# Designing a minibinder for a PknH-like domain

The target is a PknH-like extracellular domain-containing protein from Actinomycetes.

Target sequence: MRSCLVAAATLVLLATTTGCDDVEAKPKGAVAVGADALSTTQKDALVTVKRAVTSATQASGGTPHQVGDRTNASTCGELYPKRFQTLEVNGSFVVEGAERAAVVADVRDAWLAEGWKPKVGGAEVAGEDDQVSATVPSSSGVELSVRATVLQGTGKAPVNISVSTPCLDLSEEALADLDVQPVDED

Starting binder: GRYVYEIKVFPFEGPELNYVRLEVYRQDVDDPDDLKLIQVDNEIYESEEELEEIIRKVREEVARL

All structures and binding effects described here are computed predictions, not measurements.

## 1. Mutant E16Y + Q27M

This pair is predicted to weaken binding relative to the starting design, our first template. The binder's loop residue E16 lies against target P64, near the like-charged E96, while its strand 2 residue Q27 hydrogen-bonds to the backbone of target E78 and L79. Methionine cannot make those side-chain bonds, a plausible cost, but the mutant has no reliable pose to confirm it.

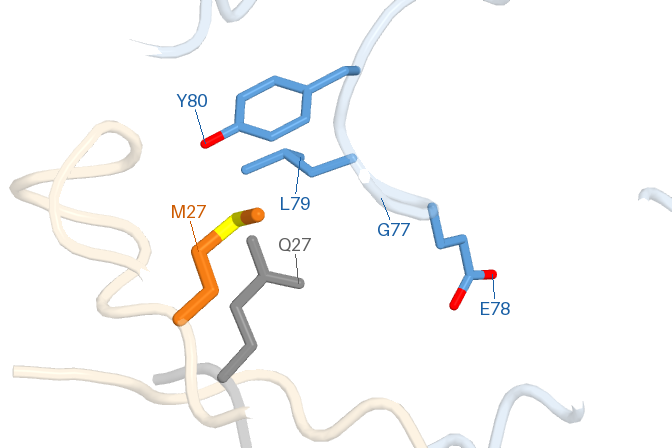
Q27M near target G77, E78, L79 and Y80, with the old side chain gray, the new one orange and target residues blue. Each close-up shows one of several predicted models, with close polar atoms joined by dashes; only those that persist from model to model count as bonds in the text.

## 2. Mutant P32W

Predicted affinity falls. In the template, the binder's P32 rests on target A25 and makes a backbone hydrogen bond to target Y80. The mutant cannot be placed with confidence. Proline may hold this loop in shape, or tryptophan may be too bulky.

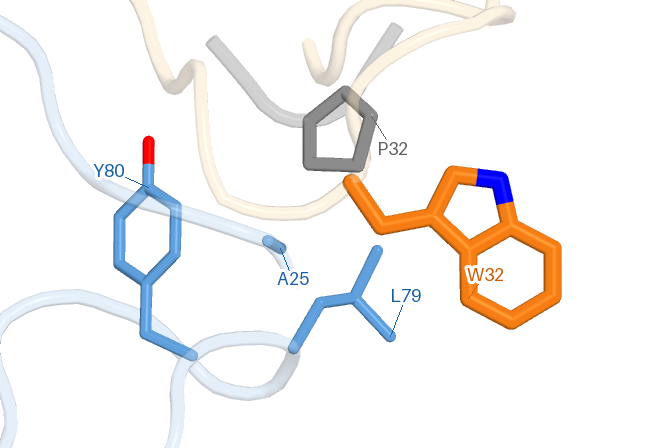
P32W laid onto the template's pose, beside target A25, L79 and Y80.

## 3. Mutant V9K + L37R

This mutant is less likely to bind, by the model. The binder's V9, in strand 1, only grazes target D186, whereas its L37, in strand 3, lies against target E124 and V125. Both hydrophobic residues become positively charged, and without a dependable pose their effects cannot be separated.

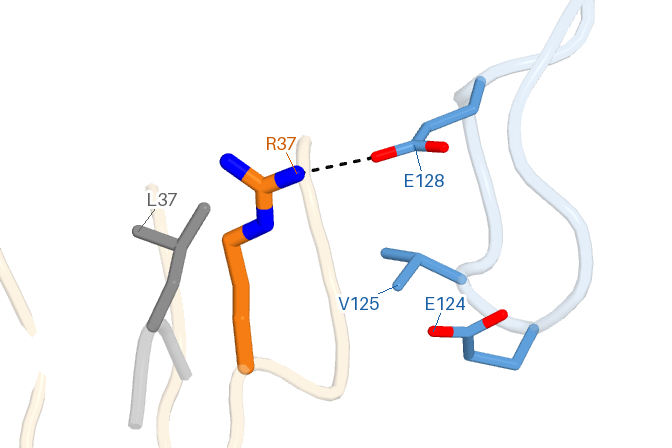
L37R with target E124, V125 and E128.

## 4. Mutant E6R + Y19W

The model predicts weaker binding. The binder's E6, in strand 1, sits near target E78, so reversing its charge might seem helpful. In strand 2, binder Y19 rests on target L151 and N160, where tryptophan could be crowded. No convincing complex emerges, and either mutation could be responsible.

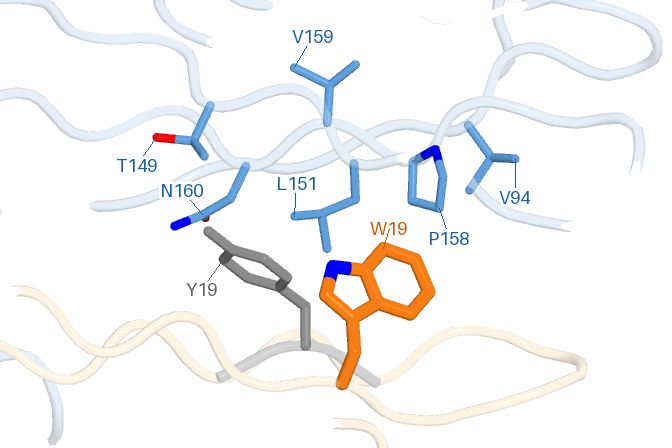
Y19W among target V94, T149, L151, P158 and N160.

## 5. Mutant Y19F + N42M

Predicted affinity rises, and this mutant becomes the template. The binder shifts on the target, and F19 keeps tyrosine's contacts with target L151 and N160 while reaching H65 and S92. In strand 3, binder M42 adds target N160 to the T149 and L151 contacts that asparagine made. Both side chains become less polar, which probably suits the patch around target L151.

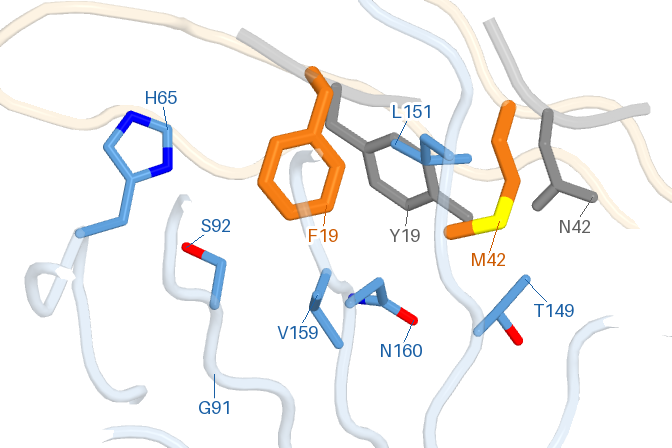
Y19F and N42M with target H65, S92, T149, L151 and N160.

## 6. Mutant F12L + E16P

Together these mutations are predicted to strengthen binding, and both are carried forward. At strand 1 position 12, leucine covers the same target residues as phenylalanine: Q66, N90, G91 and S92. Binder P16 removes a negative charge near target E96 and touches target H65, while binder G14 gains a backbone hydrogen bond to target Q66. Less repulsion and a stiffer loop may both contribute.

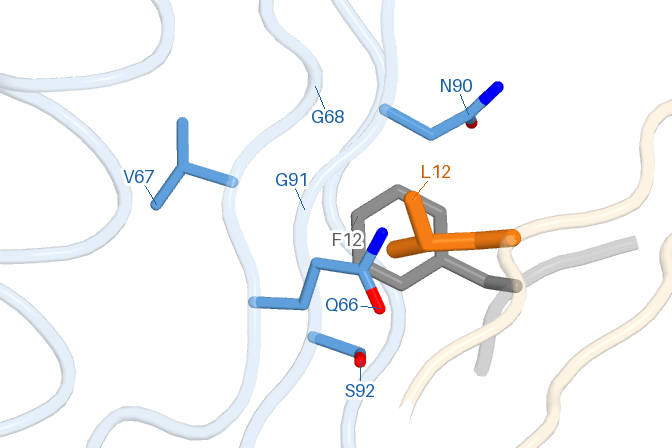
F12L beside target Q66, N90, G91 and S92.

## 7. Mutant F10Y

Predicted affinity falls sharply, so the template stands. The binder's F10, in strand 1, lies against target E88. Tyrosine keeps that contact, hydrogen-bonds to E88 and touches target N90, but binder G14 loses its bond to target Q66. A new hydrogen bond need not be a net gain, since the hydroxyl must shed water and find room. The contacts alone do not explain so large a drop.

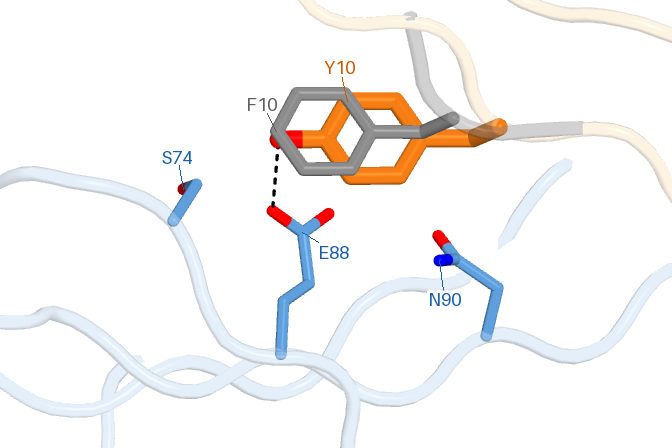
F10Y with target S74, E88 and N90.

## 8. Mutant F10Y + F19I

This combination is predicted to weaken binding, though less severely than F10Y alone. Binder Y10 now hydrogen-bonds to target S74 and E88. Binder I19 only brushes target S92, L151, P158 and V159, where phenylalanine rested on L151 and N160, and binder R21 loses its hydrogen bonds to target N90 and N160. Despite these losses, F19I appears to soften the cost of F10Y, for reasons that are unclear.

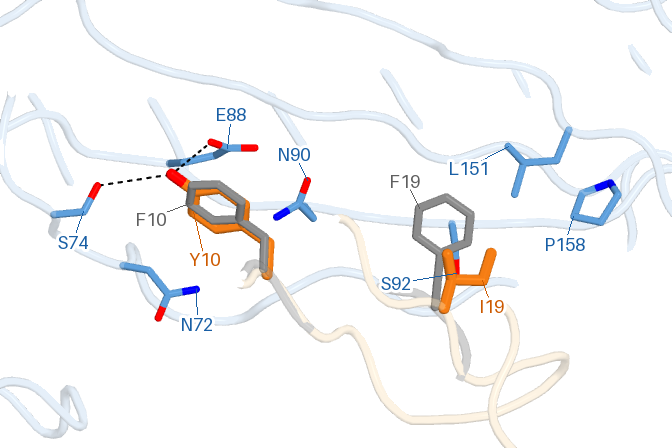
F19I and F10Y with target S74, E88, S92, L151 and P158.

## 9. Mutant R21Y + M42E

By the model, this mutant is far less likely to bind, and its placement is uncertain. In the template, the binder's strand 2 residue R21 forms a salt bridge with target E88 and hydrogen-bonds to N90 and N160, despite the nearby target R147. Tyrosine cannot supply that charge, and M42E brings a carboxylate to the site beside target T149 and L151. Either could be costly.

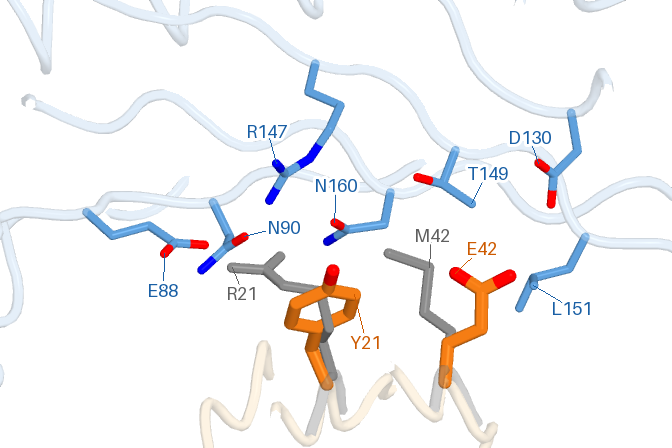
R21Y and M42E laid onto the template's pose, near target E88, N90, R147, T149, L151 and N160.

## 10. Mutant E6K + F19Y

Binding is predicted to weaken greatly, with no trustworthy pose. Lysine replaces binder E6, which hydrogen-bonds to target T75 near E78, and F19Y restores a hydroxyl beside target L151 and N160. As in mutant 4, a positive charge at binder position 6 accompanies a change at 19, so neither can be blamed alone.

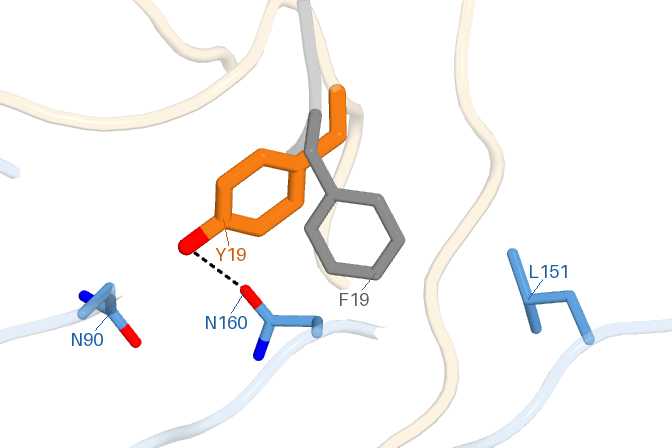
F19Y next to target N90, L151 and N160.

## 11. Mutant E13Q + E23Q

Predicted affinity drops steeply. In the binder's loop, Q13 keeps the backbone bond to target Q66 and also leans against it. In strand 2, binder Q23 has no lasting target contact, whereas E23 formed a salt bridge with target R147 despite lying near E88. The binder shifts: its K8 pairs with target E88, but its V4 leaves target E78 and L79, and its E6 loses target T75. The missing bridge may underlie this rearrangement.

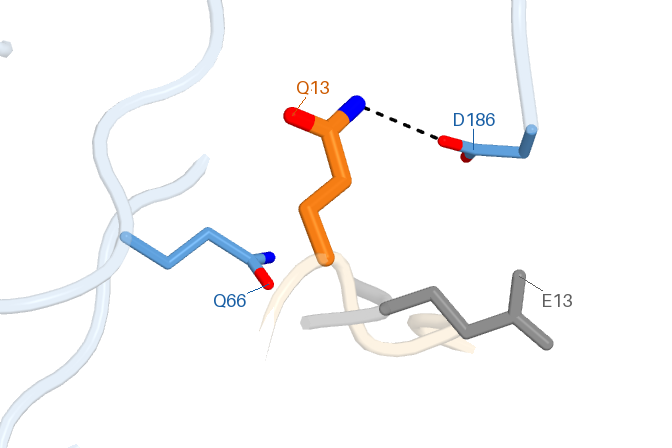
E13Q with target Q66 and D186.

## 12. Mutant E6Q + M42I

This mutant is more likely to bind, by the model, and becomes the template. Binder Q6 keeps the hydrogen bond to target T75, adds one to its backbone, and lies against target E78 without glutamate's repulsion. Binder I42 touches target N160 as well as T149 and L151. Elsewhere, binder F10 and R21 reach target N72 and S162, respectively, while binder V4, F19 and R21 each give up some contact. Neutralizing position 6 is a plausible benefit, but isoleucine may share the credit.

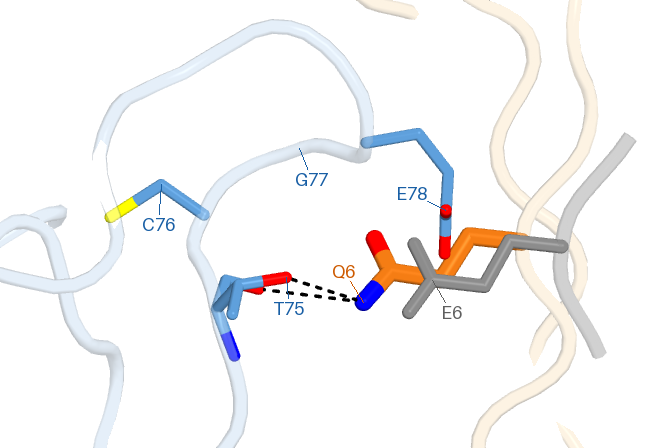
E6Q beside target T75, C76, G77 and E78.

## 13. Mutant L12F + E13K

These mutations are predicted to weaken binding. Binder L12 touches target Q66, N90 and G91, but phenylalanine retains only N90. Binder K13 hardly meets target Q66, losing the backbone bond that E13 made. Although binder F19 regains target L151, binder R21 loses target N160 and S162. A poorer fit around Q66 may be the cause.

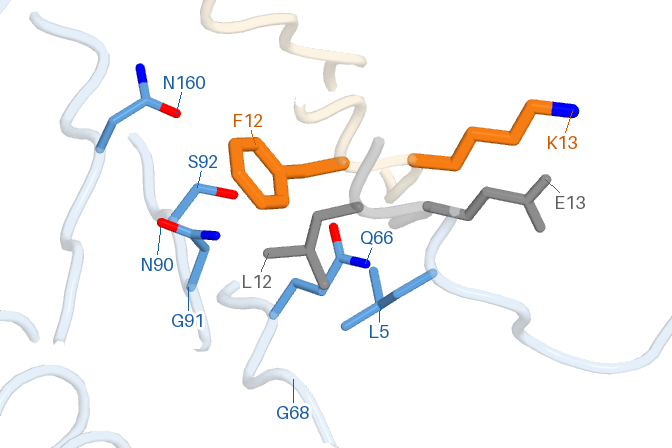
L12F and E13K near target Q66, N90, G91 and S92.

## 14. Mutant L37E

Predicted affinity rises, and L37E joins the template. Where leucine lay against target E124, glutamate forms a salt bridge with target R147, and binder V4 recovers its contact with target E78. This single mutation suggests that an acid suits the site by pairing with R147, consistent with the predicted loss in mutant 3, which includes arginine here.

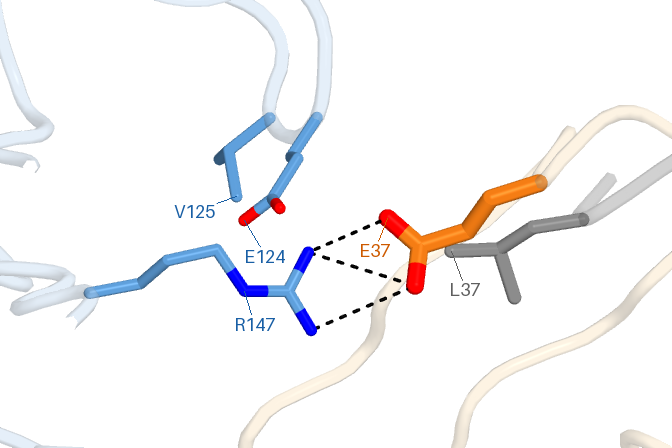
L37E with target E124, V125 and R147.

## 15. Mutant P15L + I44H

The model makes this mutant less likely to bind. Binder loop position 15 only skims target Q66 as either proline or leucine, and strand 3 position 44 touches target P158 as either isoleucine or histidine. Farther away, binder K8 loses its bond to the target T75 backbone, and binder L17 leaves target V94. The local contacts do not explain the result.

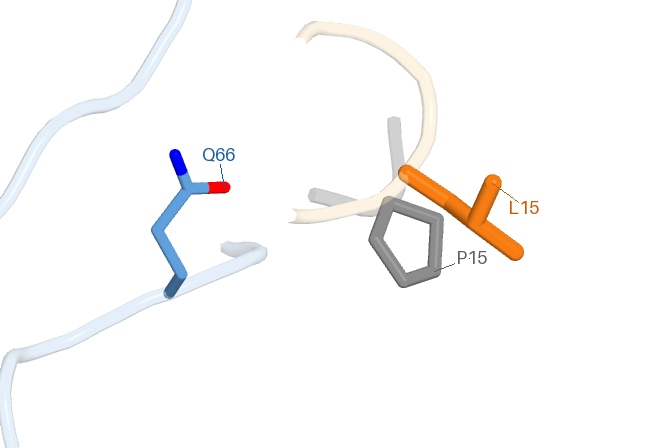
P15L near target Q66.

## What the target favors

The best design is mutant 14, which carries E6Q + F12L + E16P + Y19F + L37E + N42I. It has a confidently modelled interface and is predicted to bind far more strongly than the starting design.

Final binder: GRYVYQIKVFPLEGPPLNFVRLEVYRQDVDDPDDLKEIQVDIEIYESEEELEEIIRKVREEVARL

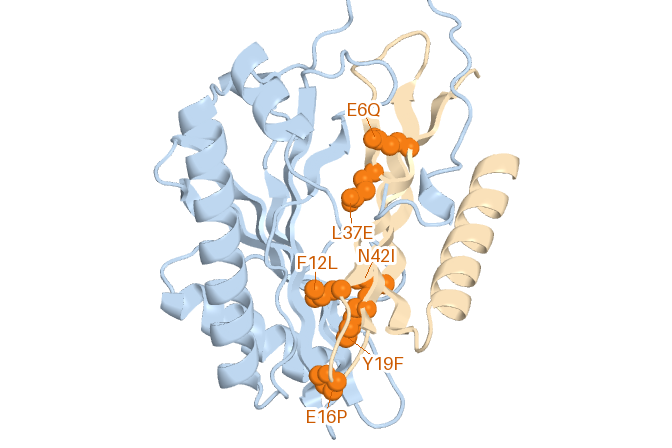
The final complex, with the target pale blue, the binder pale orange and side chains that differ from the start as orange spheres.

The predictions favor hydrogen-bonding side chains along target S74 to L79, supplied by binder Q6, K8 and Q27, with proline at 32 beside target Y80. They favor complementary charges in the center: binder R21 for target E88, and binder E23 and E37 for target R147. Nonpolar binder residues suit the remaining surface, with F10 on target N72 and E88, L12 near target Q66, L17 on target V94, F19 and I44 on target P158, and I42 on target L151.

Single mutations argue against tyrosine at binder position 10 and tryptophan at 32. Paired mutations, which give less certain evidence, discourage a positive charge at 6 or 37, an acid at 42, and removal of the charges at 21 and 23.